Mutational analysis of a nanobody designed against SsrA-binding protein

The target was SsrA-binding protein from Synechococcus sp.

Target sequence: MAVDPNVKTLVDNRRARFEYDILETYEAGIQLTGTEVKSIRAGKANLQDAFALFRDGEAWLHNLHISPHDTASKVFNHDPTRRRKLLLHRREIDRLRGLVEQKGLTVVPLKLVLNRGWIKAHLGVARGKKLHDKRQAIKERQTQREIQRELKER

Starting nanobody, numbered sequentially rather than by antibody convention: QWQLVESGGGLVQAGGSLRLSCTASGFTVSKYWMGWYRQTAGNEREWVAFINGGGFIRYADSVKGRFTISRDNAKNTVYLQMNSLKPEDTAVYYCATPVFDRTGDLSWGQGTPVTVSS

In silico complex, binder last:
């Protein structure tokens, strides 16, 4: 269970691993301003609602909330939820776009890390569940468990 | 060329329901990421829900279990069914897509206002 001592987690999206099956992971750069870097290094970012979109050969992270200073005007700080360019190889962008557009998957940030002085995003390719009826999903899971118990799955 | 038209907003009492529609022309909603956002005065637009081209659906925490996004491909329309409405759901609701901006910025309809009275 060794971890790379040069990689420090700054912000973690714990709910993503709880809500989704993560099929693949990628490390990407993020185009950030100086005030955004300061906020992320202080752990003042929220990844929970963020997702990646792909357009014209580029990848963009939407809904990443990076806090401004509490008392500063938004005019003098960064826009907390502006979209941010993700820095990935062309081959990675093409693969991720295909997974999102053809396979019914989404790409979400799992964590922001400090890697050798640079902030990087670890992205996850996420598989979703039927989402417009959570009660039905729970019911189906309970039914599945009952069937498995009856079959004595050994 | 392309157009997004939101409708279905109005005034409703807390606990009530509304169904918003976003009818598209000039492109096919079933092939593309479509989202709902909302905005209160003096604040930034807040993401509410999306459905992507592959059919993945996701909701903001503040609306999970109360709102349902869906689409009707025959009508080229995306819906947001809003149940158990709260006063904090009061906002102008916008349908959005990134397909018409080469940098992935969102293109919006004109919005449909929703007011939830307490």
């Amino acid at each position: 269970m060794a971890v790379d001592p040069n990689v420090k987690t700054l912000v973690d999206n714990r709910r993503a691993r709880f809500e989704y099956d993560i099929l693949e992971t990628y490390e990407a750069g993020i185009q950030l301003t100086g005030t955004e870097v300061k906020s992320i290094r202080a752990g003042k970012a929220n990844l929970q609602d963020a997702f990646a979109l792909f357009r014209d050969g580029e990848a963009w992270l939407h809904n990443l909330h990076i806090s401004p200073h509490d008392t500063a005007s938004k005019v003098f700080n960064h826009d907390p939820t502006r979209r941010r360019k993700l820095l990935l190889h062309r081959r990675e962008i093409d693969r991720l776009r295909g997974l999102v557009e053809q396979k019914g998957l989404t790409v979400v940030p799992l964590k922001l890390v400090l890697n050798r002085g640079w902030i990087k995003a670890h992205l996850g390719v996420a598989r979703g569940k039927k989402l417009h009826d959570k009660r039905q999903a729970i019911k189906e899971r309970q039914t599945q468990r009952e069937i498995q118990r009856e079959l004595k799955e050994r | 060329q392309w157009q997004l038209v939101e409708s279905g907003g109005g005034l409703v009492q807390a606990g009530g329901s509304l169904r918003l529609s976003c009818t598209a022309s000039g492109f096919t909603v079933s092939k593309y990421w479509m989202g709902w956002y909302r905005q209160t005065a003096g604040n930034e637009r807040e993401w509410v829900a999306f459905i992507n081209g592959g059919g993945f659906i996701r909701y903001a925490d503040s609306v999970k279990g109360r709102f349902t996004i869906s689409r009707d491909n025959a009508k080229n329309t995306v819906y947001l069914q809003m149940n158990s409405l709260k006063p904090e759901d009061t906002a102008v609701y916008y349908c959005a897509t990134p397909v018409f901006d080469r940098t992935g910025d969102l293109s919006w309809g004109q919005g449909t206002p929703v007011t939830v009275s307490s």

All structures and binding effects reported here were predicted, and none was measured.

1. Following P98L, in CDR3, the complex was predicted to be more stable than that of the starting design. The binder's Pro98 had rested against Leu53 on a target strand. Leu98 kept that contact, reached the target's Arg55 and hydrogen-bonded to it through the backbone. Leucine offers a longer side chain and the amide hydrogen that proline lacks, and either may have helped. CDR2 also gained hydrogen bonds to the target backbone, although the binder's Thr103 lost contact with the target's Trp60. The mutation was carried forward.

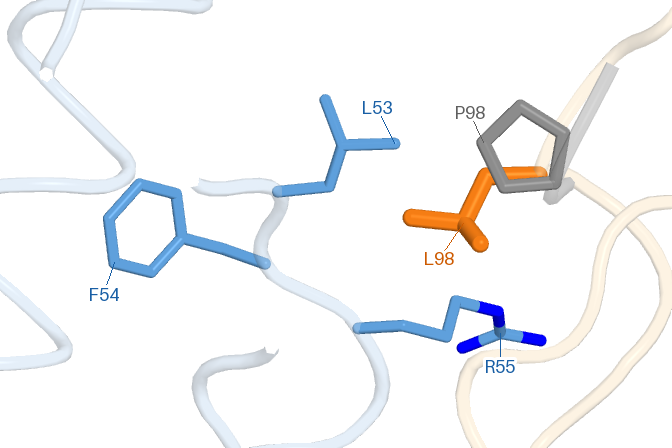
P98L beside the target's Leu53, Phe54 and Arg55, with the old side chain in gray, the new one in orange and target residues in blue. Here and below, any dashes link polar atoms that lie close in one sampled model; the text follows the consensus of the predictions, so the two can differ.

2. For N52S/R58K/V99D, the computed binding outlook was strongly negative relative to the best design so far. In CDR2, Asn52 had bonded to the target backbone at Val100 and Leu105, and Arg58 to the target's Tyr20, Gln48 and Ala50. In CDR3, the Val99 backbone had bonded to the target's Arg55. This candidate could not be placed reliably on the target, so the loss could not be traced to any contact or single mutation. It was set aside.

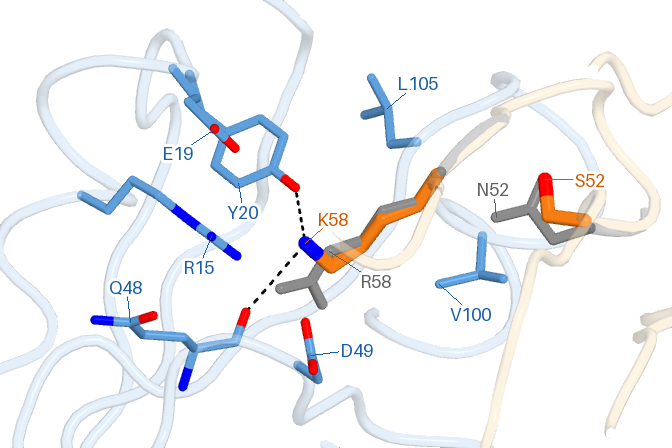
R58K and N52S, with the old binder laid onto the new pose, near the target's Tyr20, Gln48, Asp49, Val100 and Leu105.

3. The V99E/T103I/D105Q variant showed far poorer predicted binding and was dropped. These CDR3 positions had engaged target arginines, Val99 meeting Arg55, and Thr103 and Asp105 meeting Arg83. Removing a hydroxyl and a negative charge beside Arg83 was a plausible cost, but the modelled complex was too uncertain to confirm this or to exclude an effect of V99E.

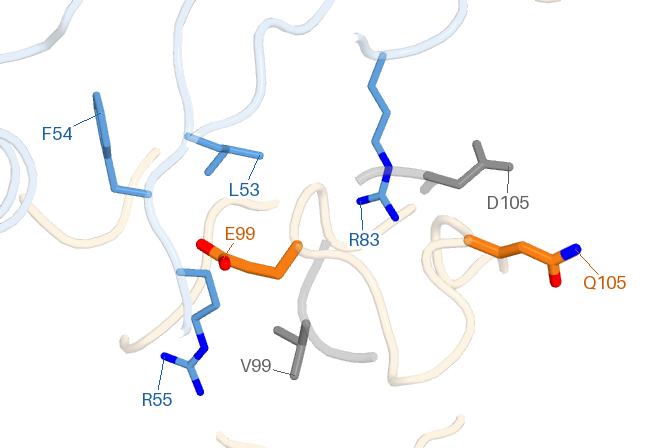
V99E and D105Q, with the old binder laid onto the new pose, near the target's Arg55 and Arg83.

4. Following W33F/R58K/R102G, the modelled complex was slightly more stable. In CDR1, Phe33 covered the target's Phe51 and Leu53 as tryptophan had, suggesting that a smaller ring sufficed. The binder's Lys58 retained only the bond to the target's Gln48 backbone from arginine's wider network. In CDR3, Arg102 had lain against the target's Asp56 but close to the positive Arg55, whereas Gly102 removed that like charge and bonded to Asp56 through its backbone. The binder's Tyr32 and Phe100 also settled against Arg55. Relief of repulsion may have contributed, although no mutation was isolated. All three were kept.

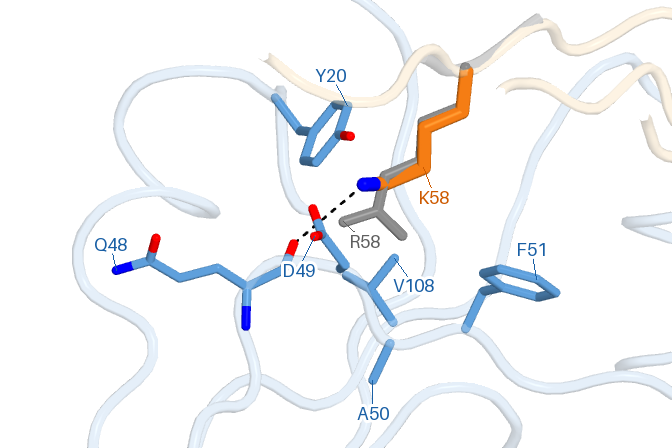
R58K among the target's Tyr20, Gln48, Asp49, Ala50 and Phe51.

5. The predicted binding outlook for G102P was negative. The backbone hydrogen bond from the binder's Gly102 to the target's Asp56 disappeared, and proline only grazed Arg55 and Asp56. The binder's Tyr32 and Leu98 also lost their packing against Arg55. Proline restricts the backbone and cannot donate a hydrogen bond, which probably suited this part of CDR3 poorly. Glycine was retained.

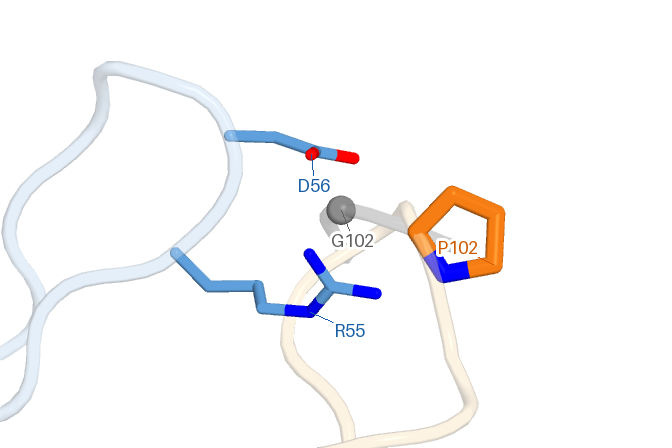
G102P beside the target's Arg55 and Asp56.

6. The Y32N/V99D/F100R variant showed essentially unchanged predicted binding. The binder's Tyr32 and Phe100 had both leaned on the target's Arg55, whereas Asn32 made no lasting contact and Arg100 scarcely reached it. Asp99 gained a backbone hydrogen bond to Arg55, while the binder's Leu98 and Gly102 lost theirs to the target. Gains and losses may have offset one another, and the candidate was not adopted.

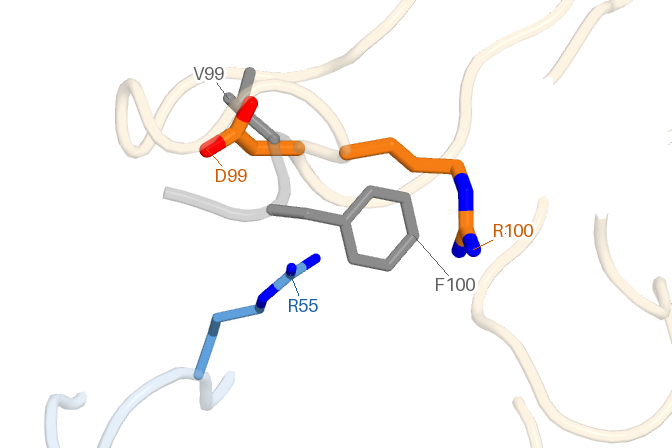
F100R and V99D around the target's Arg55.

7. Following F100D, the complex was predicted to be about as stable as with the best design so far. The binder's Asp100 replaced aromatic packing against the target's Arg55 with a salt bridge, but it also sat near the target's negative Asp56. The attraction was perhaps cancelled by that repulsion and the lost packing. Phe100 stayed.

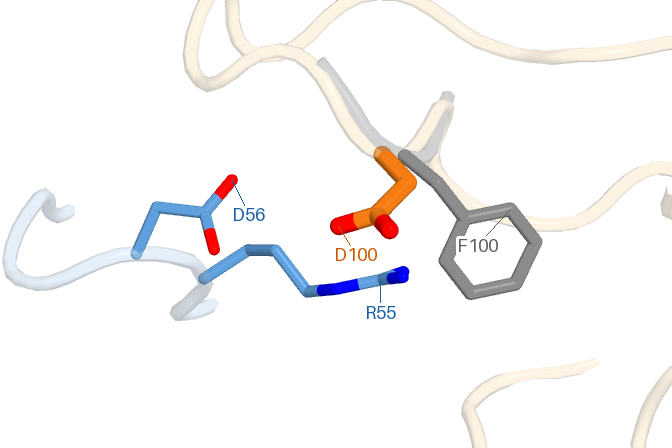
F100D next to the target's Arg55 and Asp56.

8. For Y32D/F56L/K58L, the modelled binding outlook was strongly negative. In CDR2, Phe56 had spanned the target's Tyr20, Gly104, Leu105, Thr106 and Arg127, but Leu56 no longer reached Tyr20 or Arg127. The binder's Leu58 traded the hydrogen bond to the target's Gln48 for contact with Tyr20 and Thr106, and Asp32 in CDR1 replaced packing against the target's Arg55 with a salt bridge. Loss of the ring at position 56 was a reasonable suspect, though the other mutations could have shared the cost. None was kept.

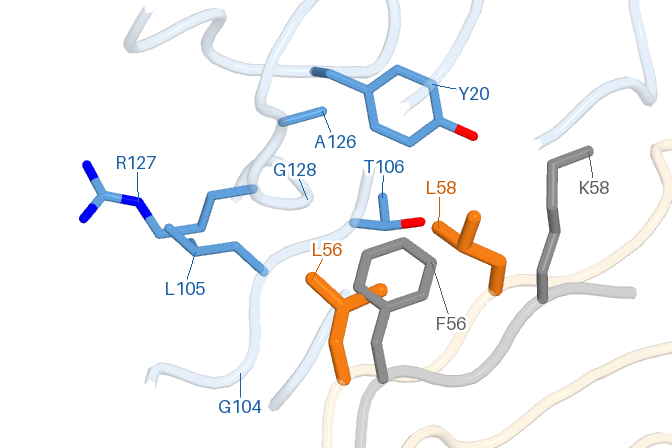
F56L and K58L near the target's Tyr20, Gly104, Leu105, Thr106 and Arg127.

9. The G104H variant, altered in CDR3, showed little change in computed binding. The binder's Gly104 had made backbone hydrogen bonds to the target's His62 and Arg83. Histidine kept the Arg83 bond, lost that to His62, lay against the target's Glu58 and Trp60, and hydrogen-bonded to Glu58. The site evidently had room for a side chain, but filling it brought no net gain, and glycine remained.

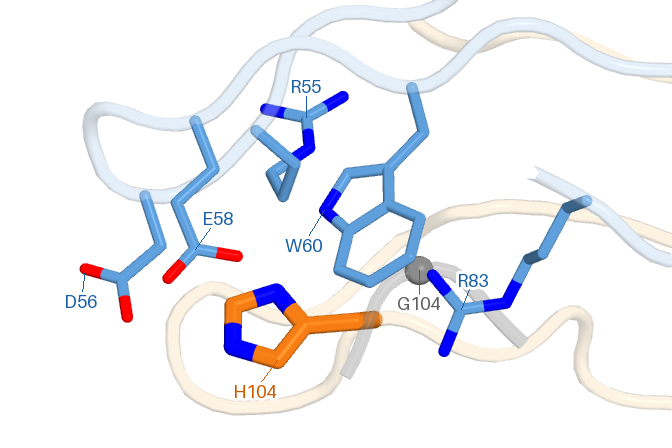
G104H with the target's Glu58, Trp60 and Arg83.

10. Following G104V, the predicted stability of the complex was again about the same. The binder's Val104 touched the target's Arg55, Glu58 and Trp60 and, like histidine, preserved the backbone bond to Arg83 but not to His62. With either a polar or a nonpolar side chain, new packing may simply have compensated for the lost bond. The mutation was not retained.

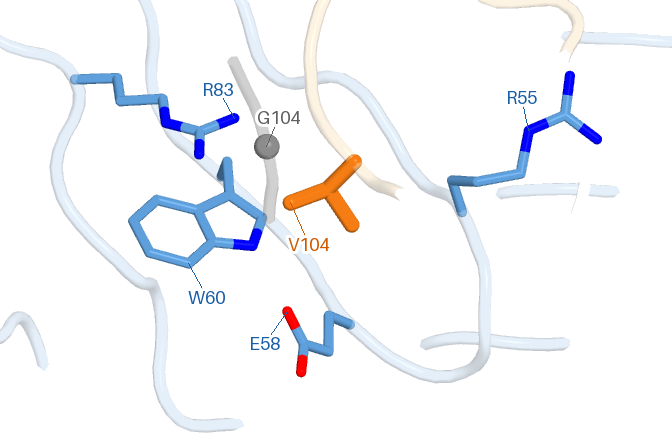
G104V with the target's Arg55, Glu58, Trp60 and Arg83.

11. The computed binding outlook for F50I, in CDR2, was negative. Isoleucine still met the target's Phe51, as phenylalanine had, but the binder's framework residue Trp47 lost contact with that ring. The binder's Asn52 also lost its bond to the target's Val100, and Phe56 drew away from the target's Gly104. A flat ring at position 50 may have supported the surrounding interface better than a branched aliphatic chain, and Phe50 was kept.

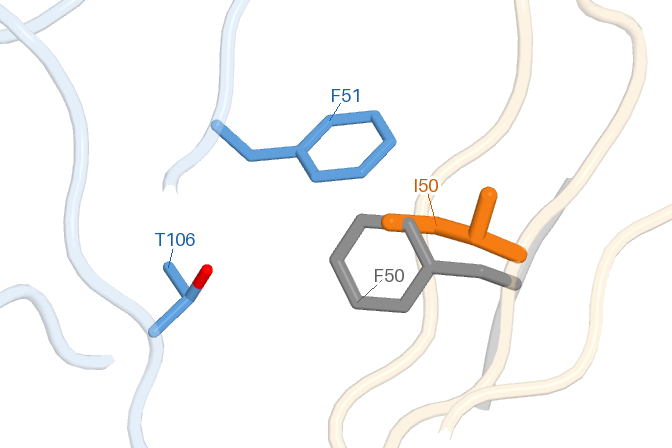
F50I beside the target's Phe51 and Thr106.

12. The F56D variant showed far poorer predicted binding and was rejected. A short, charged side chain replaced the binder ring that had lain across the target's Tyr20, Arg127 and Gly104 to Thr106. No dependable arrangement of the complex emerged, so the new contacts were unknown. Because this mutation stood alone, it showed the sensitivity of position 56 and, in keeping with candidate 8, suggested a need for a broad aromatic surface.

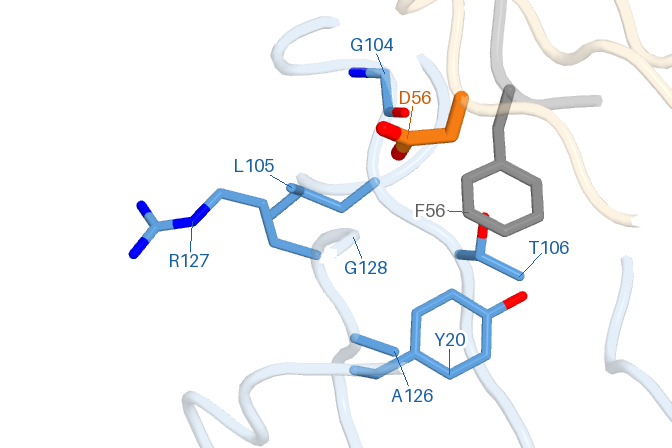
F56D with the target's Tyr20, Gly104, Leu105, Thr106 and Arg127.

13. Following L106F, in CDR3, the modelled complex was about equally stable. The binder's Phe106 preserved leucine's contact with the target's His62 and extended to Leu53, while the binder's Gly104 lost its backbone bond to His62. Extra bulk appeared to be tolerated without benefit, and Leu106 remained.

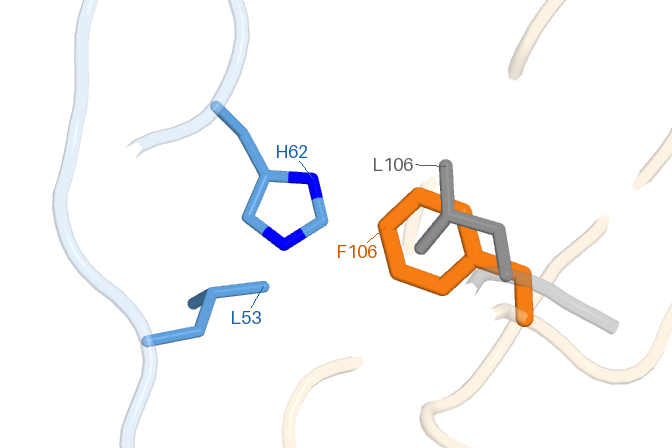
L106F near the target's Leu53 and His62.

14. For Y32N alone, the predicted binding outlook was slightly positive. In CDR1, Asn32 exchanged tyrosine's packing against the target's Arg55 for a hydrogen bond, an interaction that suits an amide oxygen facing a guanidinium group. The same mutation had made no steady contact in candidate 6, so its value probably depended on the CDR3 residues around Arg55. It was incorporated into the best design so far.

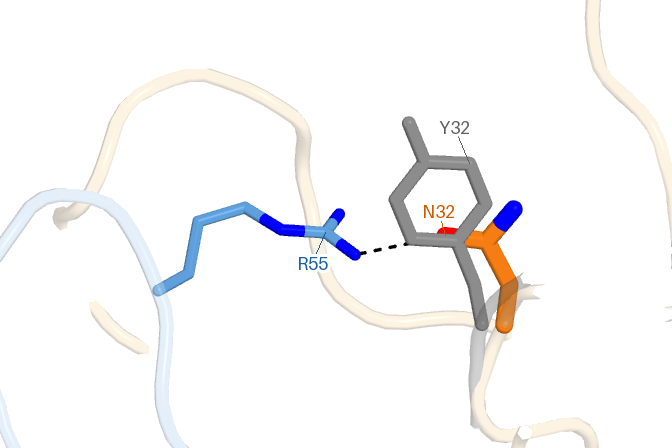
Y32N beside the target's Arg55.

15. The K58R/G102Y/G104P variant showed poorer predicted binding. The binder's Arg58 kept the bond to the target's Gln48 and recovered contacts with Tyr20, Asp49 and Ala50. In CDR3, however, Tyr102 lost glycine's backbone bonds to the target's Asp56 and Trp60, and Pro104 rested on Trp60 but lost the bond to His62. The link from the binder's Asn32 to Arg55 also disappeared. Replacing both glycines may have disturbed the loop, although the individual effects could not be separated. The candidate was set aside.

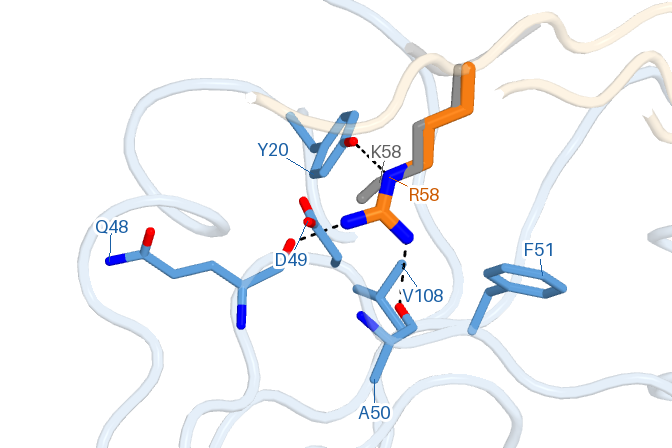
K58R among the target's Tyr20, Gln48, Asp49, Ala50 and Phe51.

The best design overall was candidate 14, which carried Y32N/W33F/R58K/P98L/R102G. It was predicted to bind far better than the starting design, and its interface was modelled with confidence.

Final sequence: QWQLVESGGGLVQAGGSLRLSCTASGFTVSKNFMGWYRQTAGNEREWVAFINGGGFIKYADSVKGRFTISRDNAKNTVYLQMNSLKPEDTAVYYCATLVFDGTGDLSWGQGTPVTVSS

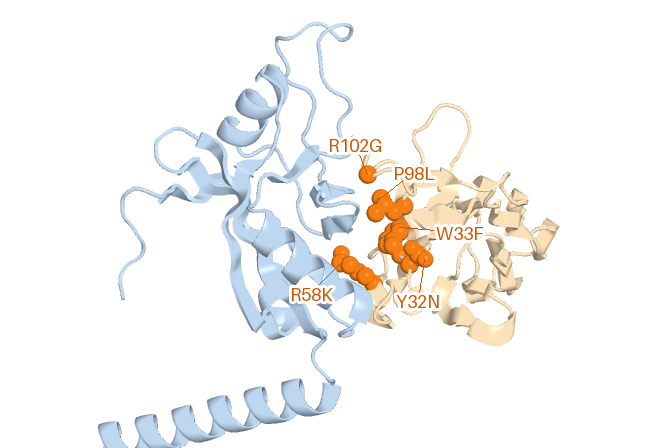
The whole final complex, with the target in pale blue, the binder in pale orange and the side chains that differ from the start as orange spheres.

Taken together, the predictions favored a binder with aromatic side chains at two sites: Phe33, Trp47 and Phe50 around the target's Phe51, and Phe56 against the target's Tyr20, Arg127 and Gly104 to Thr106. Nearby, the binder's Asn52, Gly54 and Lys58 hydrogen-bonded to the target backbone. Around the target's Arg55, the preferred binder residues were leucine at 98 and, by a small margin, asparagine at 32. Glycine at 102 allowed backbone bonds to the target's Asp56 and Trp60, while binder residues 103 to 106 engaged the target's His62 and Arg83, with Asp105 supplying a salt bridge to the latter.

The predictions disfavored isoleucine at binder position 50, aspartate at 56 and proline at 98 or 102. Combinations that altered Asn52, or Thr103 and Asp105, also fared very poorly, though those positions were never tested alone. Binder positions 100, 104 and 106 tolerated the single substitutions tried, but an added salt bridge or extra packing there did not improve predicted binding when existing contacts were lost in exchange.